The target is a DUF3298 domain-containing protein from Mycobacteriaceae.

Target sequence: MDDGELPGGFGSGVTRIGSGVVAGRIVLLWYGKGAAHPNQSLGTVVIATHTATPITVDDLYQDRAAAQARLRTLLPQLDTSGRLNESAVSGEDIDANWLPTSSGLEVYVSVAHVMGDYVVVTVPWDQIADQLRPGMLDVLRAD

Starting nanobody, numbered sequentially rather than by an antibody scheme: DVQLQASGGGSVQAGGSLRLSCVASQNVSSFDSVGWYRQVPGSQRERVALIFKGETDYAGSVEGRFTISRDNAKNSIYLQMNNLKPEDSAVYYCRAGKTRIYWGQGTQVTVSS

The predicted pose of the binder on its target:
């Protein structure tokens, strides 16, 4: 099991240290038994600094189903690589891997291995902020 | 700046074939992503075919009938469309790039029943 990197230069590390959250991702390379190519596994975590507890996707959105519908529309439009199709964004867990950034919500969408295992798309905050629970945007963006 | 010029559209009977071409003003080998999209009036553009870093992907509705390819020596991207159906009628746009994305002007495909 080796350290991995998604297309676009996304490797493991702490990605944000702010007054409201600390966040990071882990990308691992692994081989299935008999596989000709490695696979990549991804984990993301966002920790609220005041409570030292995770902010999960269920904590993030006021109405998760509505947020997912918004993301299914936005993610293919914002994906400059063109890798996201209807199938890639149709799953019930398309929003499960995410990180806050200064410019927006960074979403990690699972795709076939031949397409790089994950596509990373940043949704500008102004295109998703109305879907967040009250006060969440301020916590995620706090420096 | 890169310009993409699409051509090869036209009218054809159902079951027929067309080949679309897209010529880039600069070296197409530098692009990570090349693709074909289509749009009917009143709908959003849908991705039909993609080459991303040597790997291909197709919309389910065209898989087995359409083939995307590129010829780096001619700075060209192609879409071979076989066994055409009336629902394939649309304006077809090529798209290419790496970090910056460029679009062709479109070429009309009309398939009669």
């Amino acid at each position: 099991m080796d350290d991995g990197e998604l297309p676009g230069g996304f490797g493991s590390g702490v990605t944000r240290i702010g007054s409201g959250v600390v966040a990071g991702r882990i990308v691992l390379l692994w081989y299935g038994k008999g596989a000709a190519h490695p696979n990549q596994s991804l984990g993301t975590v966002v920790i609220a600094t005041h409570t030292a507890t995770p902010i999960t996707v269920d904590d993030l959105y006021q109405d998760r189903a509505a947020a997912q519908a918004r993301l299914r529309t936005l993610l293919p439009q914002l994906d400059t690589s063109g890798r996201l199709n209807e199938s890639a964004v149709s799953g019930e867990d398309i929003d499960a891997n995410w990180l806050p950034t200064s410019s927006g919500l960074e979403v990690y969408v699972s795709v076939a291995h031949v397409m790089g295992d994950y596509v990373v798309v940043t949704v500008p905050w102004d295109q998703i902020a109305d879907q967040l629970r009250p006060g969440m945007l301020d916590v995620l963006r706090a420096d | 700046d890169v310009q993409l010029q699409a051509s090869g559209g036209g009218s054809v009977q159902a079951g027929g074939s067309l080949r679309l071409s897209c010529v880039a003003s600069q070296n197409v080998s530098s692009f990570d992503s090349v693709g074909w999209y289509r749009q009917v009036p009143g709908s959003q553009r849908e991705r039909v075919a993609l080459i991303f870093k040597g790997e291909t992907d197709y919309a389910g509705s065209v898989e087995g009938r359409f083939t995307i390819s590129r010829d780096n020596a001619k700075n060209s991207i192609y879409l071979q469309m076989n066994n055409l159906k009336p629902e394939d009628s649309a304006v077809y746009y090529c798209r290419a790039g790496k970090t910056r994305i460029y679009w062709g002007q479109g070429t009309q495909v009309t398939v009669s029943s």

Every structure and every change in binding described here is computed, not measured.

## Arginine at 52

Does p.Phe52Arg give the binder better predicted affinity than the starting design has?

No, far poorer. In CDR2, Phe52 rests against target Ser81 and Arg83, whereas the mutant has no reliable placement on the target. A positive charge beside Arg83 is plausibly a poor substitute for an aromatic ring. The starting design remains the running best.

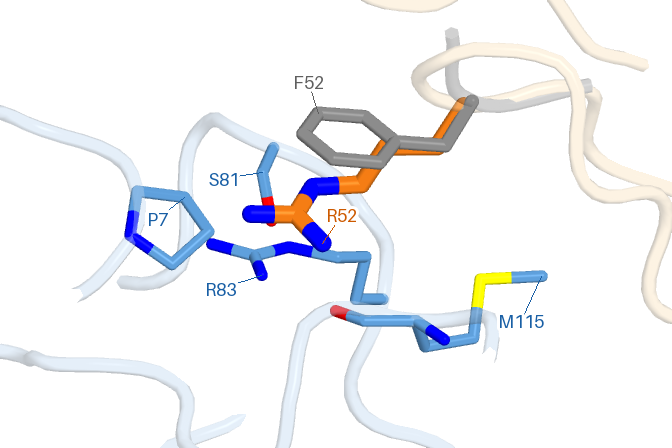
p.Phe52Arg overlaid on the earlier pose, with the old side chain gray, the new one orange, and target residues, including Ser81 and Arg83, blue. These views use one predicted model apiece and draw its polar contacts as dashes; a bond that most other predictions lack is treated as absent in the text.

## Proline at 50, alanine at 57

Is predicted binding worse or better with p.Leu50Pro and p.Asp57Ala?

Much worse, so neither is kept. In CDR2, Leu50 lies against target Gly82 and Arg83, while Asp57 only grazes target Asn85 and Met115. No convincing complex emerges for the mutant. Proline may distort the backbone, but the two effects cannot be separated.

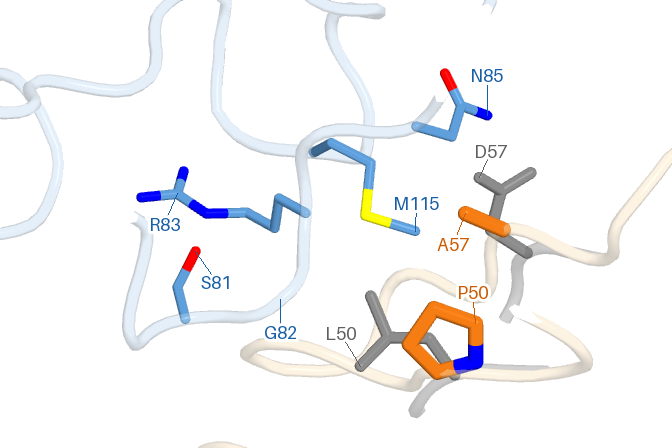
p.Leu50Pro and p.Asp57Ala overlaid on the earlier pose, near target Gly82, Arg83, Asn85 and Met115.

## Aspartate at 33

How does modelled binding shift, if at all, with p.Ser33Asp?

It shifts sharply downward. Ser33 in CDR1 nestles against target Ser81 and hydrogen-bonds to its backbone. The mutant cannot be placed with confidence, perhaps because this close approach needs a small, neutral side chain. Serine stays.

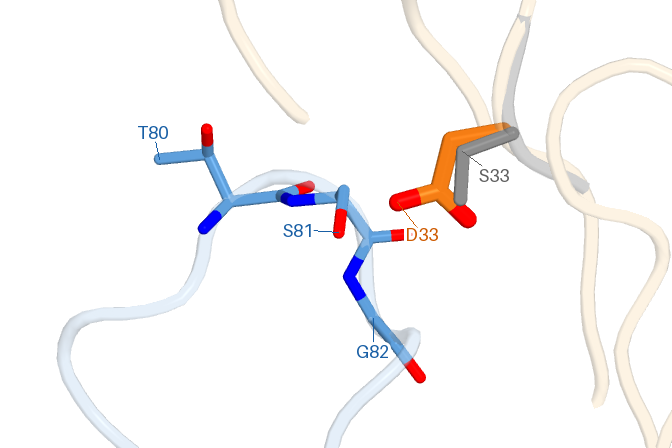
p.Ser33Asp overlaid on the earlier pose, beside target Thr80, Ser81 and Gly82.

## Tyrosine at 33

Is p.Ser33Tyr predicted to harm binding?

Yes, severely, and it is dropped. Serine's hydrogen bond to target Ser81 gives way to an uncertain binding arrangement. Tyrosine also has a hydroxyl, but carries it on a bulky ring that probably cannot fit so near the target backbone.

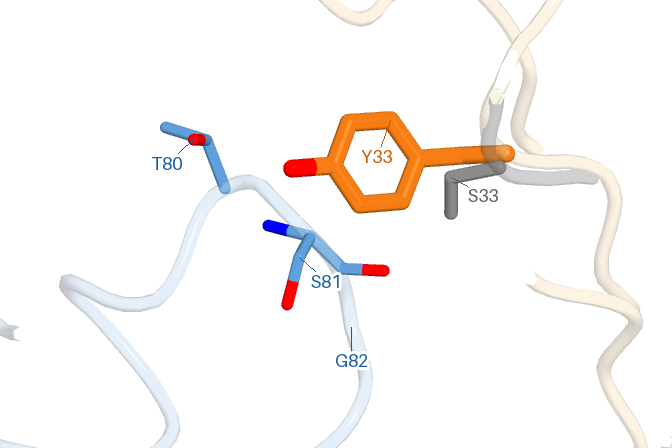
p.Ser33Tyr overlaid on the earlier pose, beside target Thr80, Ser81 and Gly82.

## Serine at 55, leucine at 101

Do p.Glu55Ser and p.Ile101Leu give better predicted affinity than the running best has?

No, far poorer, and both are discarded. Glu55 in CDR2 brushes target Val114 and Met115, and Ile101 in CDR3 sits against target Thr80. The mutant has no dependable pose, and this pairing cannot show which replacement is responsible.

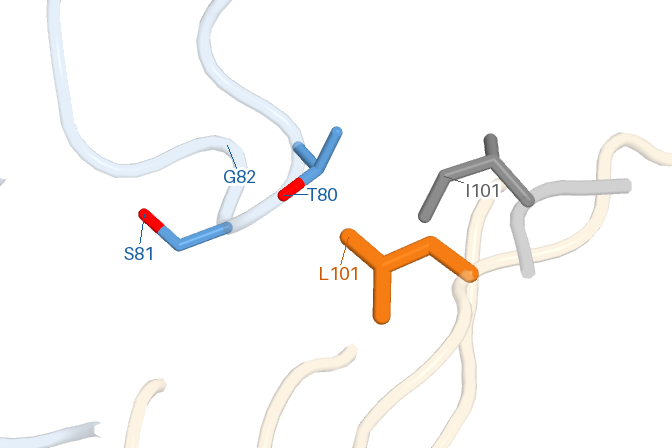
p.Ile101Leu beside target Thr80, Ser81 and Gly82.

## Tyrosine at 52, glutamate at 57

Is computed binding worse or better with p.Phe52Tyr and p.Asp57Glu?

Neither; it is about unchanged. Tyr52 preserves the ring's contacts with target Ser81 and Arg83 and adds Met115. The longer Glu57 settles against that methionine, which aspartate only skimmed. These additions bring no clear gain, so the running best stands.

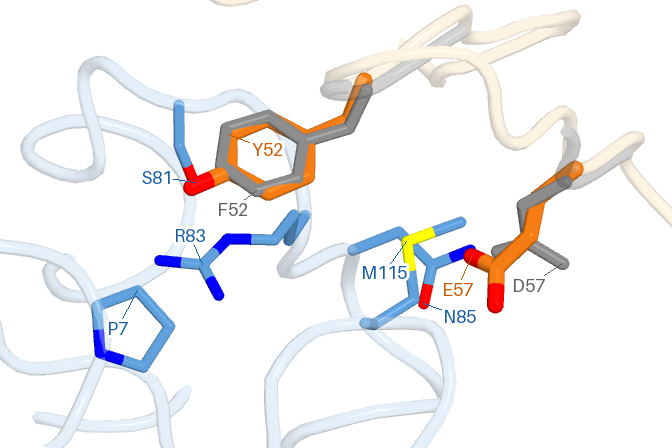
p.Phe52Tyr and p.Asp57Glu with target Ser81, Arg83, Asn85 and Met115.

## Tryptophan at 52, leucine at 98

Which way, if any, does predicted binding move with p.Phe52Trp and p.Lys98Leu?

Steeply downward, so the pair is set aside. Beforehand, Phe52 meets target Ser81 and Arg83, and Lys98 in CDR3 lightly touches target Thr80. Afterward there is no trustworthy complex to show whether the larger ring, the lost lysine or both are at fault.

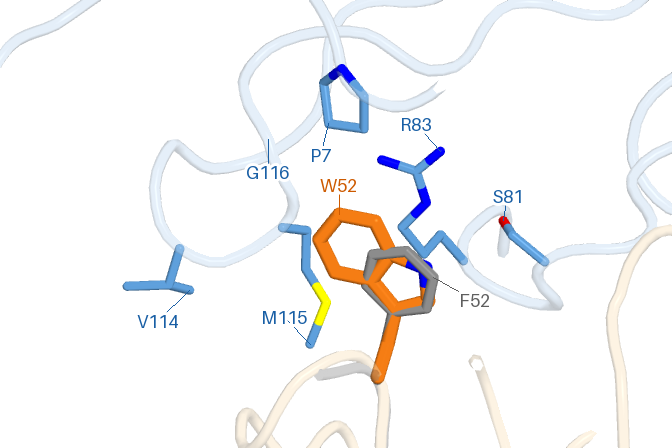
p.Phe52Trp overlaid on the earlier pose, near target Pro7, Ser81, Arg83 and Met115.

## Tyrosine at 52, methionine at 57

Are p.Phe52Tyr and p.Asp57Met expected to harm binding?

No, they look roughly neutral. Tyr52 keeps phenylalanine's contacts with target Ser81 and Arg83 and adds a hydrogen bond to Arg83. Met57 leans on target Arg83 and Met115, replacing aspartate's marginal contacts. The fuller interface yields no clear advantage, and neither replacement is kept.

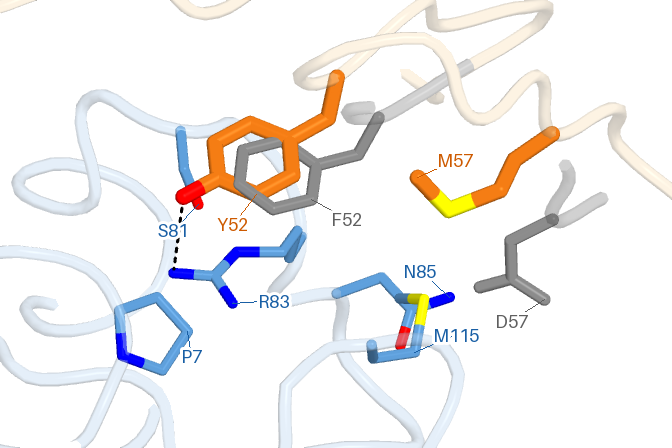
p.Phe52Tyr and p.Asp57Met with target Ser81, Arg83, Asn85 and Met115.

## Arginine at 50

Does p.Leu50Arg improve predicted affinity over the running best?

No, it is far poorer. Leu50 covers target Gly82 and Arg83, while the mutant finds no settled position. Losing a nonpolar surface and bringing a like charge near Arg83 could both contribute. Leucine stays.

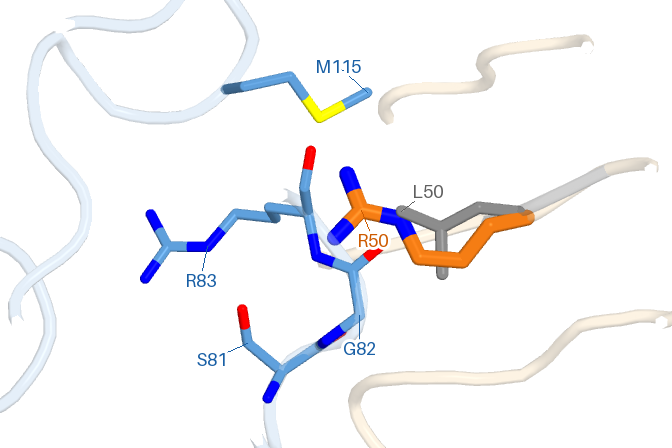
p.Leu50Arg overlaid on the earlier pose, near target Gly82 and Arg83.

## Isoleucine at 55

Is modelled binding worse or better with p.Glu55Ile?

Better. Glu55 hardly reaches target Val114 and Met115, but Ile55 sits against Val114. A branched hydrocarbon probably suits this nonpolar patch better than a carboxylate, which prefers water. This mutant becomes the running best.

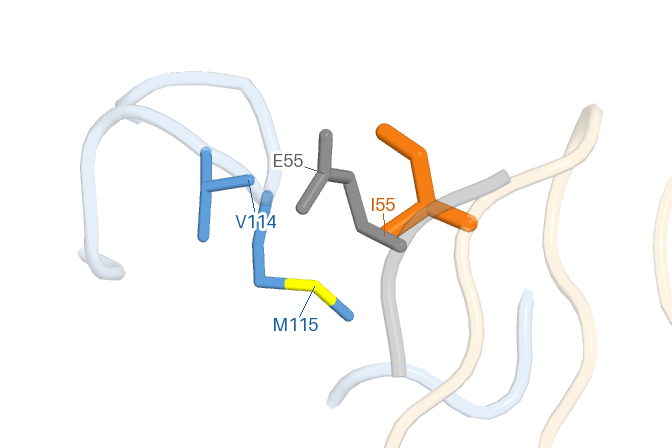
p.Glu55Ile beside target Val114 and Met115.

## Leucine at 101

How does predicted binding shift, if at all, when p.Ile101Leu is the only new replacement?

It shifts far downward, so isoleucine stays. In the running best, Ile101 contacts target Leu78 and Thr80; with leucine, the binder's placement becomes uncertain. The two side chains match in size and are both nonpolar, which suggests that shape matters here.

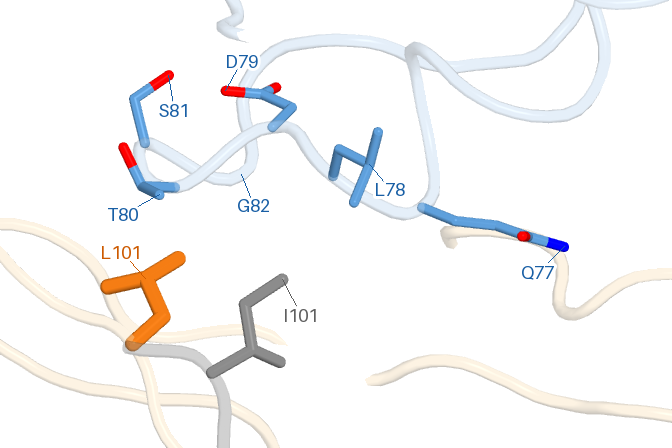
p.Ile101Leu with the target stretch from Gln77 to Gly82.

## Leucine at 52, aspartate at 97

Are p.Phe52Leu and p.Gly97Asp predicted to be harmful?

Yes, very, and neither is retained. Phe52 lies on target Ser81 and Arg83, and Gly97 in CDR3 just reaches target Thr80. The mutant gives no reliable complex. Either losing the ring or adding a charged side chain where glycine had none could be the cause.

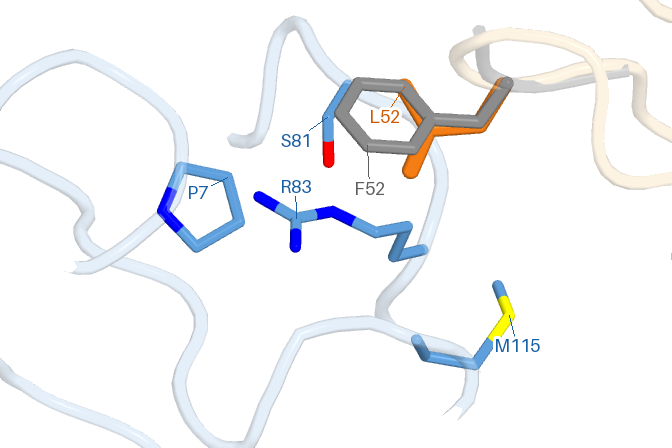
p.Phe52Leu overlaid on the earlier pose, near target Ser81 and Arg83.

## Tryptophan at 98

Does p.Lys98Trp give better computed affinity than the running best has?

No, much poorer, so lysine stays. In the running best, the backbone of Lys98 hydrogen-bonds to target Thr80; the mutant cannot be confidently positioned. Tryptophan has the same backbone groups, so that contact alone does not explain the loss.

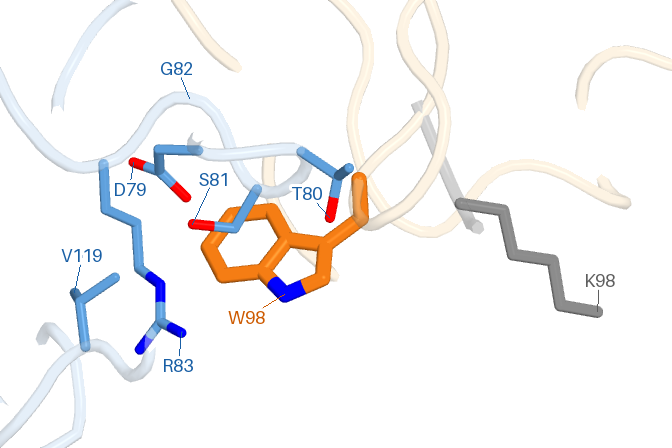
p.Lys98Trp overlaid on the earlier pose, near target Asp79, Thr80 and Ser81.

## Asparagine at 95

Is predicted binding worse or better with p.Arg95Asn?

Far worse. Arg95 in CDR3 hydrogen-bonds to the backbone of target Asp79 and Thr80, and without it no clear binding arrangement appears. Asparagine can donate hydrogen bonds too, but is probably too short to span the gap. Arginine is retained.

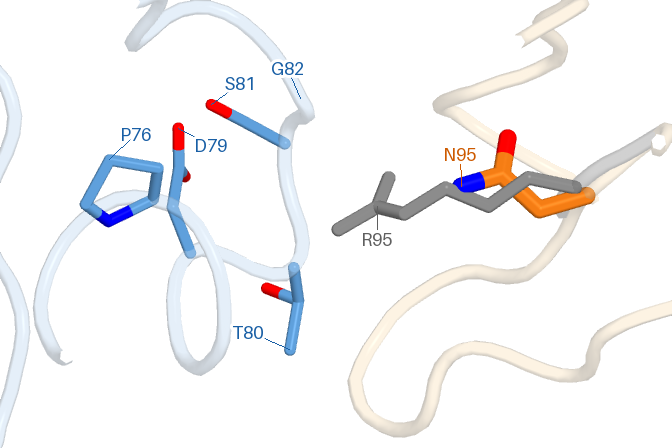
p.Arg95Asn overlaid on the earlier pose, near target Asp79 and Thr80.

## Valine at 57

Does modelled binding shift with p.Asp57Val?

It falls sharply, and aspartate stays. Asp57 makes only glancing contact with target Met115, yet the mutant lacks a credible pose. The contacts do not explain this, particularly as glutamate and methionine are tolerated here alongside binder Tyr52.

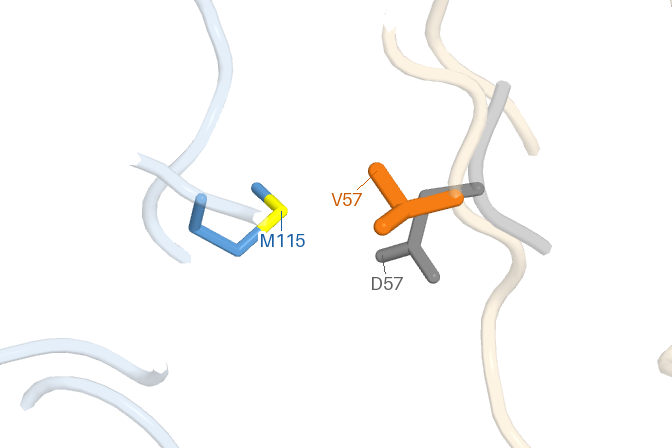
p.Asp57Val beside target Met115.

## Tryptophan at 52

Is p.Phe52Trp, as the only new replacement, expected to harm binding?

No, it is predicted to help, and it joins p.Glu55Ile in the running best. Trp52 keeps phenylalanine's contacts with target Ser81 and Arg83 and extends to Pro7 and Met115, so its broader ring seems to bridge neighboring loops. Its earlier poor showing could reflect the accompanying p.Lys98Leu, the absence of binder Ile55, or both.

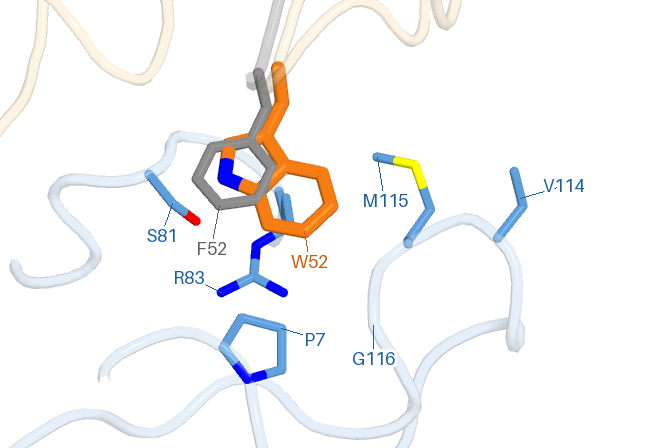
p.Phe52Trp among target Pro7, Ser81, Arg83 and Met115.

## Tyrosine at 101

Does p.Ile101Tyr raise predicted affinity above that of the running best?

No, it lowers it greatly and is discarded. Ile101 rests on target Thr80; Tyr101 keeps that contact, hydrogen-bonds to the Thr80 backbone and reaches Ser81. Elsewhere, binder Gln44 and Ile55 gain contacts with target Gln77 and Met115 respectively, and binder Asp57 hydrogen-bonds to target Asn85.

However, binder Ser33 loses its contact with target Ser81 and its hydrogen bond to the Thr80 backbone, while binder Arg95 loses its bond to the backbone of target Asp79. Those interactions may matter more than the ones gained.

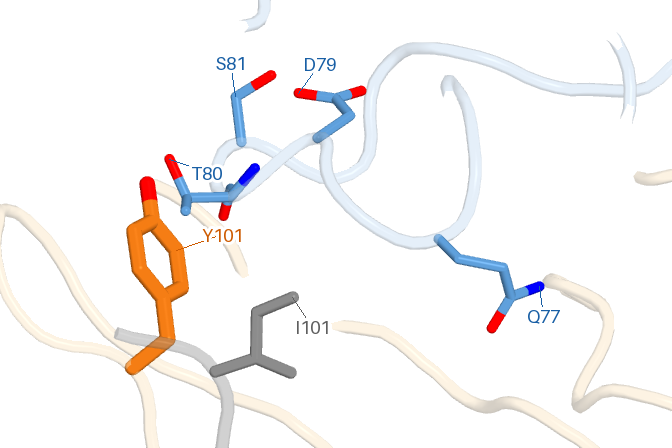
p.Ile101Tyr with target Gln77, Asp79, Thr80 and Ser81.

## Aspartate at 54, glycine at 100

Is computed binding worse or better with p.Gly54Asp and p.Arg100Gly?

Better, and both enter the running best. Position 54 in CDR2 has no consistent target contact before or after, and position 100 in CDR3 only grazes target Thr80 either way. The contacts do not account for the gain, and neither replacement can be credited alone.

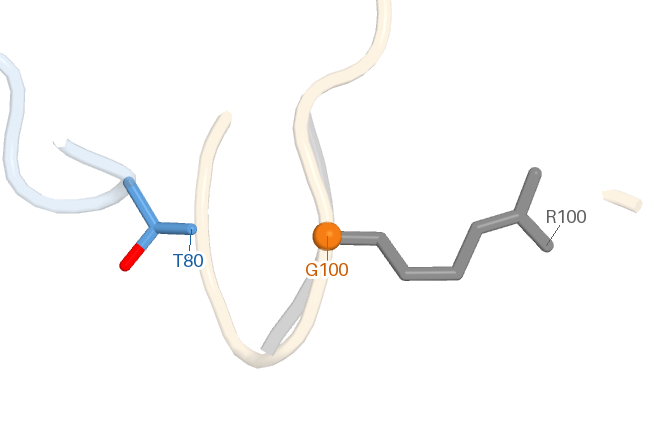
p.Arg100Gly beside target Thr80.

## Which design comes out best?

The overall best carries p.Phe52Trp, p.Gly54Asp, p.Glu55Ile and p.Arg100Gly. It is predicted to bind far better than the starting design, with moderate confidence in the modelled interface.

Final sequence: DVQLQASGGGSVQAGGSLRLSCVASQNVSSFDSVGWYRQVPGSQRERVALIWKDITDYAGSVEGRFTISRDNAKNSIYLQMNNLKPEDSAVYYCRAGKTGIYWGQGTQVTVSS

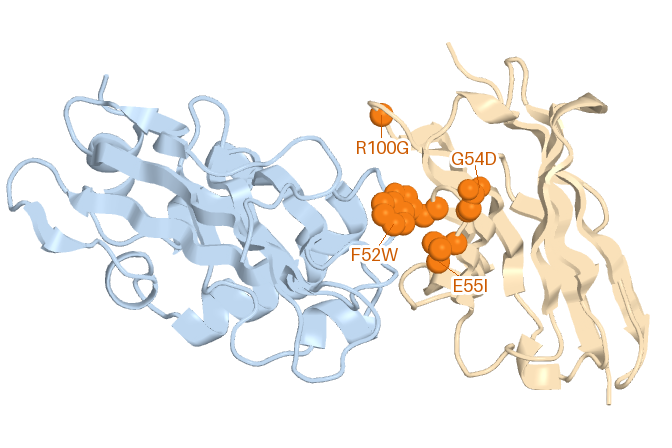
The whole final complex, with the target pale blue, the binder pale orange and side chains that differ from the start as orange spheres.

## What does this target want from a binder?

The predictions favor a binder that grips the backbone of the target loop from Asp79 to Arg83. A small binder Ser33 hydrogen-bonds to target Thr80 and Ser81, a long Arg95 to target Asp79 and Thr80, and framework Arg47, never varied here, to target Gly82 and Arg83. The backbone of binder Lys98 also bonds to target Thr80.

Around that grip, they favor well-fitted nonpolar side chains: Leu50 on target Gly82 and Arg83, Ile101 on target Leu78 and Thr80, Ile55 on target Val114, and the broad ring of Trp52 across target Pro7, Arg83 and Met115. Binder Asp54 and Gly100 are favored as a pair, for reasons that remain unclear.

The predictions argue against arginine at binder position 50 or 52, bulk or negative charge at 33, a shorter side chain at 95, valine at 57, tryptophan at 98, and leucine or tyrosine at 101. Extra contacts alone do not ensure better predicted binding, especially when they come at the cost of hydrogen bonds to the target loop.